# Shaping a minibinder against TAF1

Target sequence: GSPLLDDDDQVAFSFILDNIVTQKMMAVPDSWPFHHPVNKKFVPDYYKVIVNPMDLETIRKNISKHKYQSRESFLDDVNLILANSVKYNGPESQYTKTAQEIVNVCYQTLTEYDEHLTQLEKDICTAKEAALEEAELESLDPMT

Starting binder sequence: GKTFMERALIGMIAYLDKILAAPDGDPQGVDGLTSEEIEDILDIFAWQVPNMKKSIARRLKRDTTPAYLAEAARNQSLFEQFDARYARARVKLA

In silico complex, binder last:
């Protein structure tokens, strides 16, 4: 969990990311293979090839837990979806072309919100630093 | 090599065969899952397979290469195998 669970800027940042996933990325035609984790019981060979699985549902769960304080960490997981498709399906597979489209729409949308997201990231960082400093000062309190 | 769709369909068919082979009234012998867990899995199948069929139909509008036609035909055979088993499994679990 994030120590910033009640932070308004973190909540806003997470809300924007979740809307990008649901309204843009999941809306890509034929994106169904990337919506949910690959089921080990039905495609057991998948996990022999893919060490670090990722999918849009998992990203949404991470968003709900406020895992991402920056676009960089969010994009690491988004790009992992594409990298996994390249490895499992091949670079020229239609599945990989679809994964690329998912990633492209994600980057395009993040660029549209660049100014707002940059400010949120800055304010989240400031709030995190303040919370850490407060916790350190409380650990030094002789009254305990 | 087999595509992701072919591998997934083969796995789904194998799972349905396990359900159909289980003793009447106790399909939970499939990996120790509860009836509710098995039904959740079958609901996922009911969502995935129509999307697979739509994807094939959409791609056939723009790709009629012999390689893709062969892939589509292999998947069509698997869909027929899936559909027959799925209907029987739902009746058994009802």

The target is a segment of transcription initiation factor TFIID subunit 1 (TAF1), and the binder is a 94-residue minibinder. The target site combines helical residues, including Trp32, His35, His36, Tyr88 and Tyr95, with loop residues such as Asp30, Lys41, Phe42, Val43 and Asp45. The binder meets this mix of aromatic and charged groups mainly through its helices 1 and 2.

All structures and binding effects here come from calculation, and experiments would be needed to confirm them. Each trial makes one swap in the best design so far and is compared with that design.

## The target's Tyr88 and Asp30 regions

Problem: What does R7K, exchanging one positive side chain for another in binder helix 1, do?

Solution: The variant is predicted to bind more tightly. Like the arginine before it, Lys7 forms a salt bridge with target Asp45 and a hydrogen bond to target Tyr88, and it also rests against target Val43 and Asp45. Lysine probably fits more snugly while preserving both polar links. R7K is carried forward.

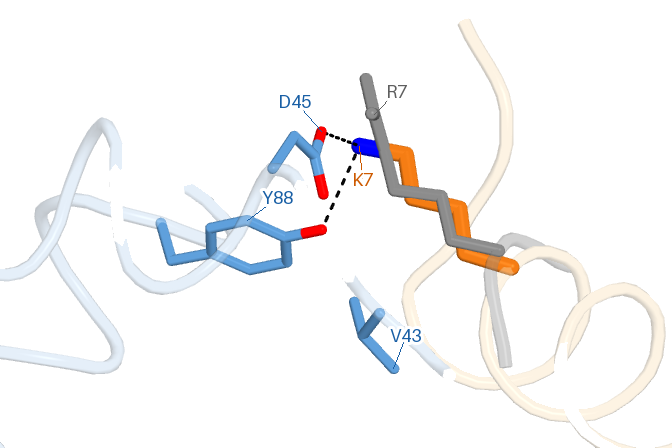
R7K beside target Val43, Asp45 and Tyr88, with the old side chain gray, the new one orange and target residues blue. Here and below, any dashes link polar atoms that lie close in one sampled model; the text goes by what most predictions agree on, which may be fewer bonds.

Problem: How does F4L, in helix 1, fare?

Solution: It ranks far lower. Binder Phe4 nestles among target Trp32, Val38, Val43, Tyr88 and Tyr95, whereas the leucine variant cannot be placed reliably on the target. Leucine is also hydrophobic, so the pocket seems to need the size and flat shape of a ring. Phe4 stays.

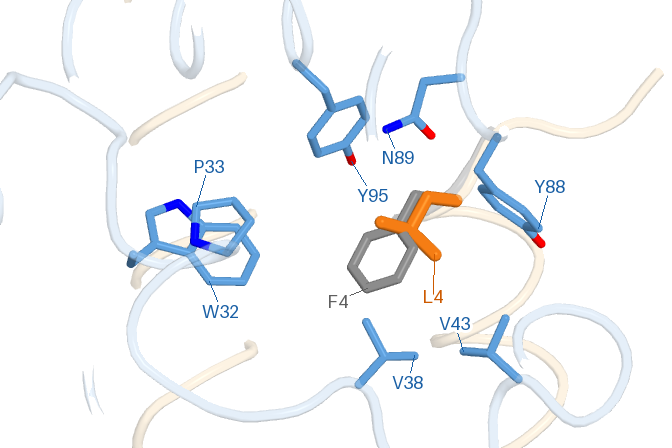
F4L among target Trp32, Pro33, Val38, Val43, Tyr88, Asn89 and Tyr95.

Problem: What follows when S55K puts a long, charged side chain in helix 2?

Solution: The calculation strongly disfavors it. Binder Ser55 hydrogen-bonds to target Asp30 and Trp32, and with lysine no dependable binding arrangement emerges. Although lysine could in principle pair with an aspartate, it is probably too long for a space that suits a small hydroxyl group. Ser55 is retained.

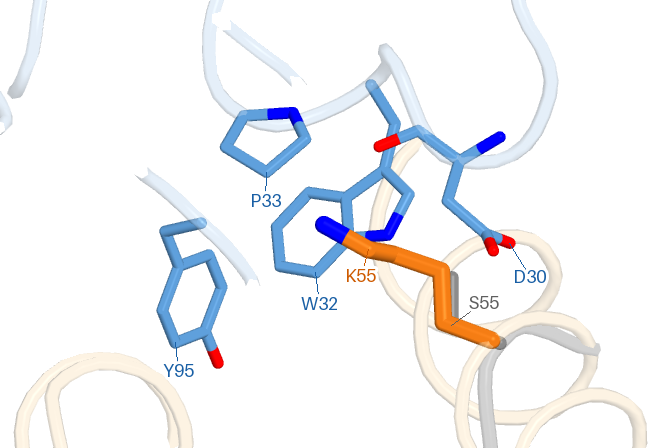
S55K laid onto the earlier design's pose, with target Asp30, Trp32, Pro33 and Tyr95.

Problem: Back in helix 1, what is the effect of K7H?

Solution: The predicted effect is negative. Binder Lys7 has a salt bridge to target Asp45 and a hydrogen bond to target Tyr88, but His7 only grazes those two and target Phe42 and Val43. Shorter and mostly uncharged, histidine likely lacks the reach and charge to hold these links. Lys7 stays.

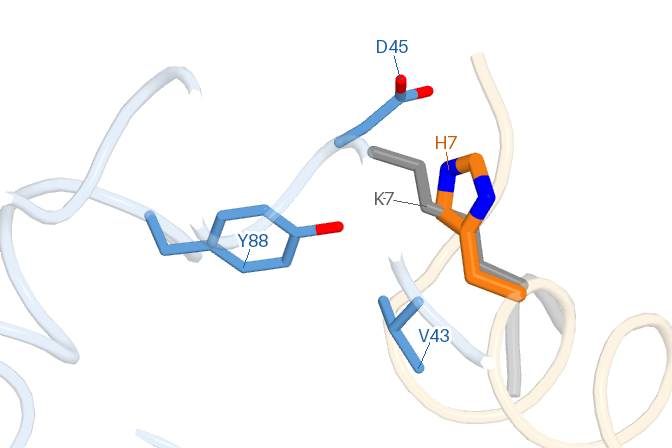
K7H with target Val43, Asp45 and Tyr88.

## Helix 2 along the target's Asp30 and Trp32

Problem: How does the design respond to R58P in helix 2?

Solution: It underperforms badly in silico. Binder Arg58 lies against target Asp30 and forms a salt bridge with it, while the proline variant has no trustworthy modelled complex. Proline removes the charge and lacks the backbone NH that a helix uses for hydrogen bonding, so either loss could be responsible. The swap is dropped.

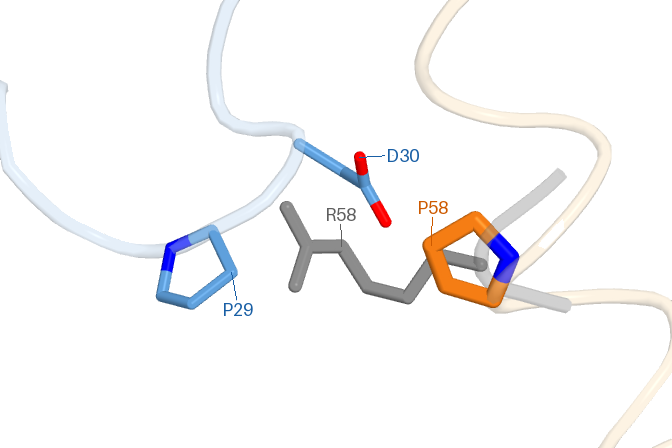
R58P near target Pro29 and Asp30.

Problem: What about an aromatic side chain at the same position, R58W?

Solution: This also ranks far below the best design so far. Tryptophan cannot reproduce the salt bridge from binder Arg58 to target Asp30, and the binder's placement becomes uncertain. Since tryptophan is compatible with a helix, backbone disruption alone is unlikely to explain this position's sensitivity. Arg58 remains.

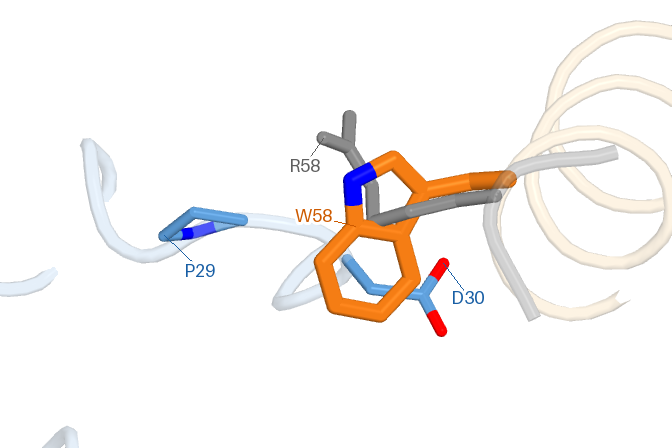
R58W near target Pro29 and Asp30.

Problem: Earlier in helix 2, what does W47V do?

Solution: The variant is predicted to bind more weakly. Binder Trp47 spreads across target Trp32, His35 and His36, whereas Val47 makes no lasting contact with the target. A small branched side chain apparently cannot span the distance to these rings. Trp47 is kept.

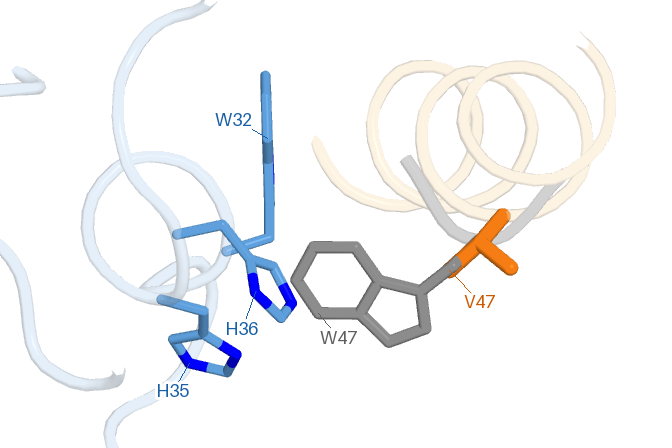
W47V with target Trp32, His35 and His36.

Problem: How does R58K, a swap between basic residues in helix 2, compare?

Solution: The predicted effect is strongly negative. Binder Arg58 pairs with target Asp30, but with lysine the calculation finds no convincing complex. Positive charge alone therefore seems insufficient. Taken with proline and tryptophan, this suggests a need for arginine's reach or its broad, hydrogen-bonding guanidinium group, and Arg58 stays.

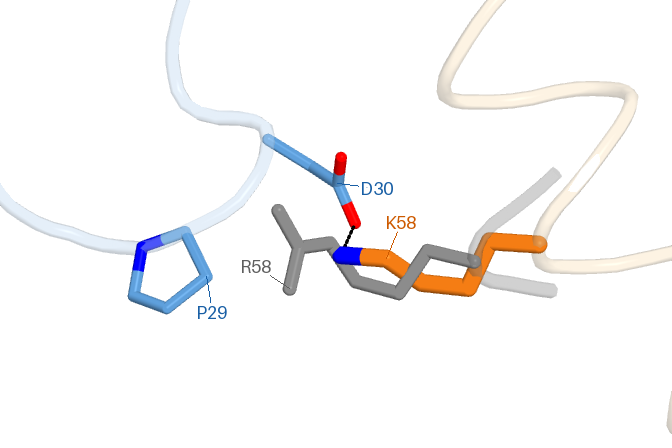
R58K near target Pro29 and Asp30.

Problem: What happens with M52I, a hydrophobic swap in helix 2?

Solution: It ranks far lower. Binder Met52 leans on target Trp32, and the isoleucine variant cannot be positioned with confidence. Flexible, unbranched methionine may mold itself to the indole ring in a way that isoleucine, branched next to the backbone, cannot. Met52 is retained.

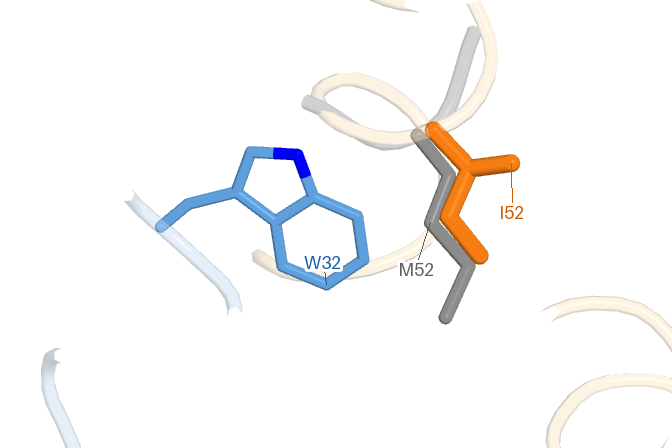
M52I beside target Trp32.

## The target's Phe42 loop and the wider site

Problem: What does I41L, moving a side-chain branch in helix 2, change?

Solution: The ranking is about the same. Both Ile41 and Leu41 of the binder touch target Phe42, which suggests that this contact is indifferent to where the chain branches. The best design so far is unchanged.

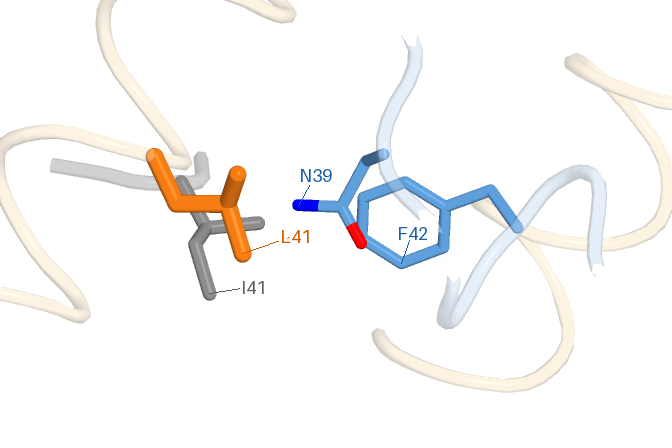
I41L with target Asn39 and Phe42.

Problem: How does Y15I, in helix 1, fare?

Solution: The predicted effect is roughly neutral. Binder Tyr15 contacts target Phe42, and Ile15 lies against both target Lys41 and Phe42. Elsewhere, binder Met12 gains contact with target Phe42, while binder Asp31 loses a salt bridge to target Lys41. These shifts may offset each other, and the swap is not carried forward.

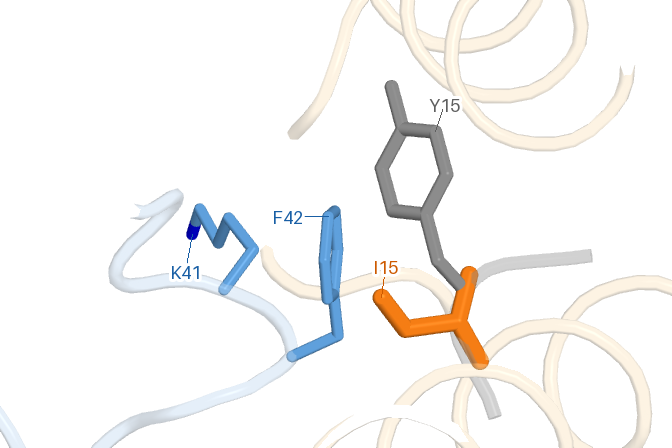
Y15I with target Lys41 and Phe42.

Problem: What results when K7I makes this helix 1 position hydrophobic?

Solution: The variant underperforms in silico. Binder Ile7 keeps lysine's contact with target Val43 but gives up the salt bridge to target Asp45 and the hydrogen bond to target Tyr88. As with histidine, losing these polar links is the likely cost. Lys7 stays.

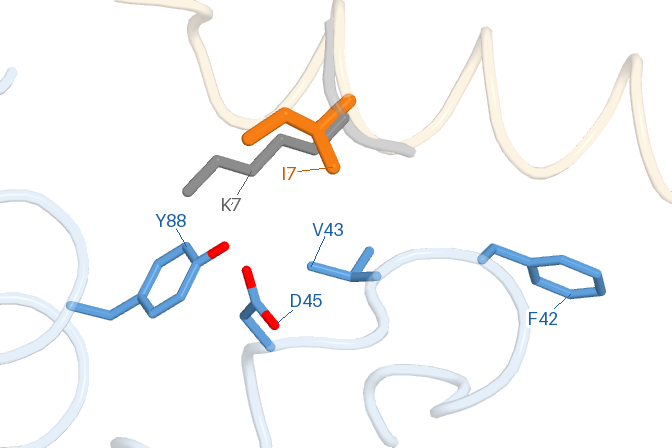
K7I with target Phe42, Val43, Asp45 and Tyr88.

Problem: What is the effect of I44L in helix 2?

Solution: It is favored by the calculation. Binder Ile44 has no consistent contact with the target, whereas Leu44 reaches target His36. The two are the same size, but leucine branches farther from the backbone, which probably brings its methyl groups up to the histidine ring. I44L is carried forward.

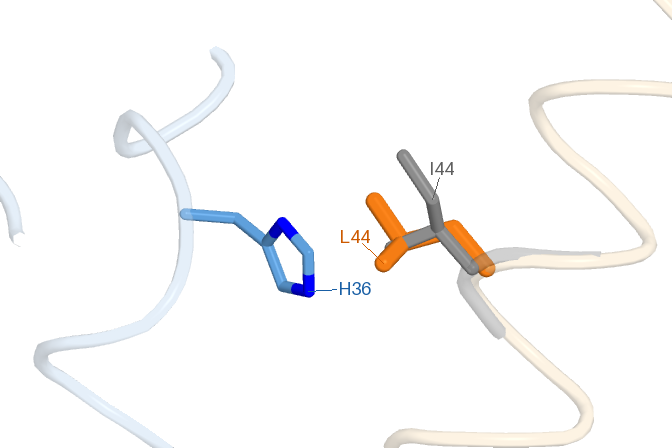
I44L beside target His36.

Problem: What does I13V, shortening a helix 1 side chain by one carbon, do?

Solution: It ranks about level with the best design so far. Neither Ile13 nor Val13 of the binder engages the target steadily, which may explain the tolerance. Contacts appear between binder Phe4 and target Pro33 and between binder Arg59 and target Gln94, without a clear benefit. Ile13 is kept.

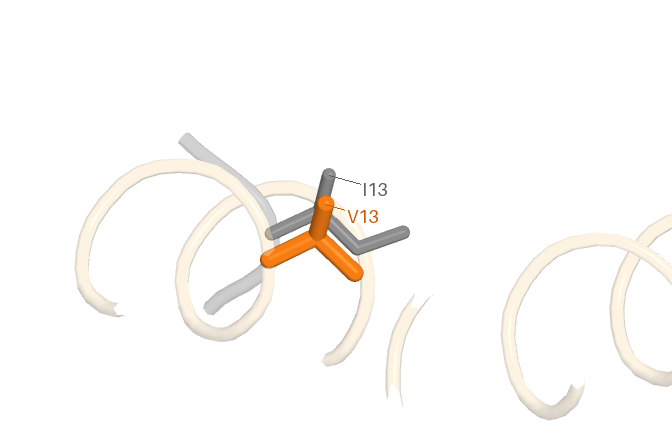
I13V, with no target residue close enough to be drawn.

Problem: How does the design respond when I41D puts a negative charge in helix 2?

Solution: It is predicted to bind more tightly. Binder Asp41 keeps isoleucine's contact with target Phe42 and adds a salt bridge to target Lys41. Since leucine makes little difference here, the gain plausibly comes from giving that lysine an oppositely charged partner. I41D is carried forward.

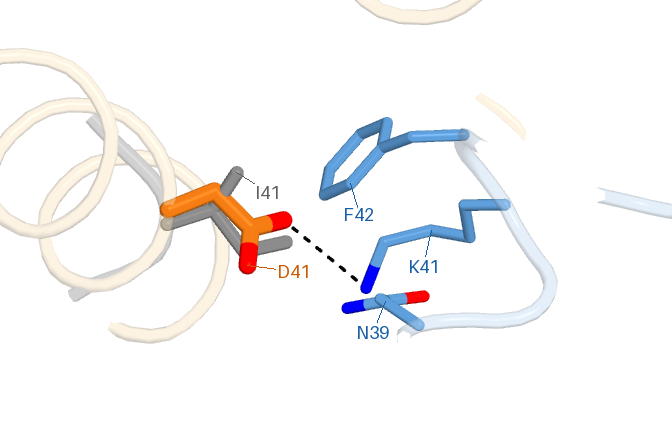
I41D with target Asn39, Lys41 and Phe42.

Problem: Farther along helix 2, what does S55R do?

Solution: It ranks far lower. Binder Arg55 forms a salt bridge with target Asp30 and touches target Tyr95, but serine's hydrogen bond to target Trp32 is gone, and binder Phe4 and Met5 both lose contact with that tryptophan. As inferred for lysine, a long side chain probably crowds this spot, costing more than a new salt bridge returns. Ser55 stays.

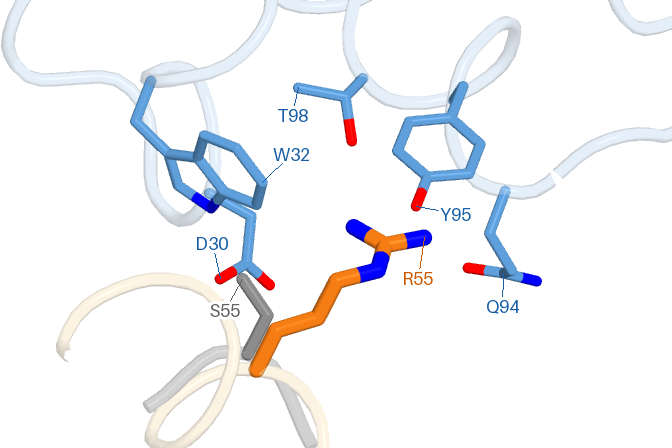
S55R with target Asp30, Trp32, Gln94, Tyr95 and Thr98.

Problem: What happens when F45A replaces a ring in helix 2 with a methyl group?

Solution: The variant outperforms the best design so far in silico. Binder Ala45 still touches target Phe42, as Phe45 does. Binder Asp41 gains a hydrogen bond to target Asn39 and closer contact with target Lys41, and binder Leu44 now meets target Phe42, although binder Met5 and Gln48 lose contact with target Trp32. Removing the ring may let the target loop settle closer to helix 2. F45A is carried forward.

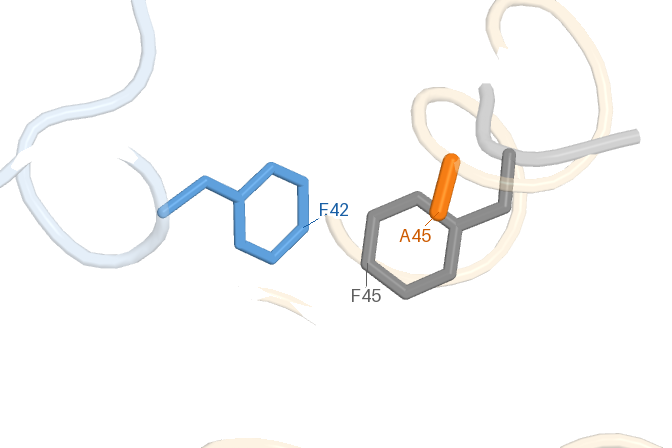
F45A beside target Phe42.

Problem: What is the effect of Y15F, which removes a hydroxyl group in helix 1?

Solution: Predicted binding is essentially unchanged. Binder Tyr15 touches target Lys41 and Phe42, while Phe15 keeps only the latter contact. Binder Arg58 also sits less closely against target Asp30. Together with the isoleucine result, this suggests that the hydroxyl contributes little. The design keeps Tyr15.

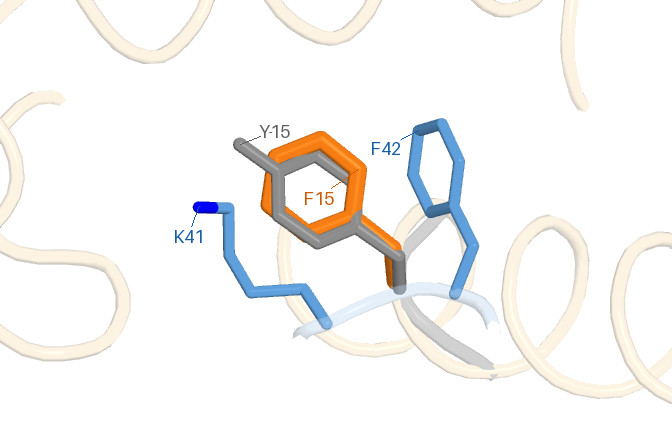
Y15F with target Lys41 and Phe42.

## The interface as a whole

The best design overall combines R7K, I44L, I41D and F45A. It ranks far higher than the start, and its interface is predicted with confidence.

Final binder sequence: GKTFMEKALIGMIAYLDKILAAPDGDPQGVDGLTSEEIEDDLDLAAWQVPNMKKSIARRLKRDTTPAYLAEAARNQSLFEQFDARYARARVKLA

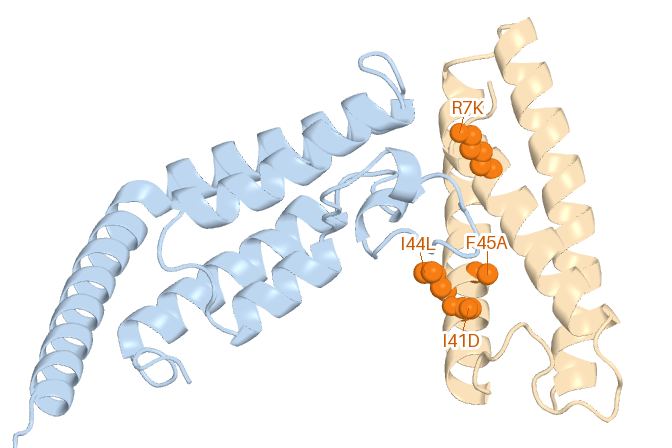
The whole final complex, with the target pale blue, the binder pale orange and the side chains that differ from the start shown as orange spheres.

The predictions favor a binder that surrounds target Trp32 with well-matched shapes: an aromatic Phe4 in the adjoining pocket, a broad Trp47, a flexible Met52 and a small, hydrogen-bonding Ser55. Around this core they favor specific charge pairs, with binder Lys7 meeting target Asp45, binder Arg58 meeting target Asp30 and binder Asp41 meeting target Lys41. Near target His36 and Phe42, they prefer leucine at binder position 44 and a small alanine at 45. Binder positions 13 and 15 tolerate the hydrophobic alternatives tried.

On the binder, the calculations argue against long basic side chains at 55, smaller aliphatic ones at 4 and 47, branching next to the backbone at 52, and loss of the positive charge at 7. They also disfavor every replacement tried for Arg58, even lysine, so this target appears to want the right reach and shape as well as the right charge.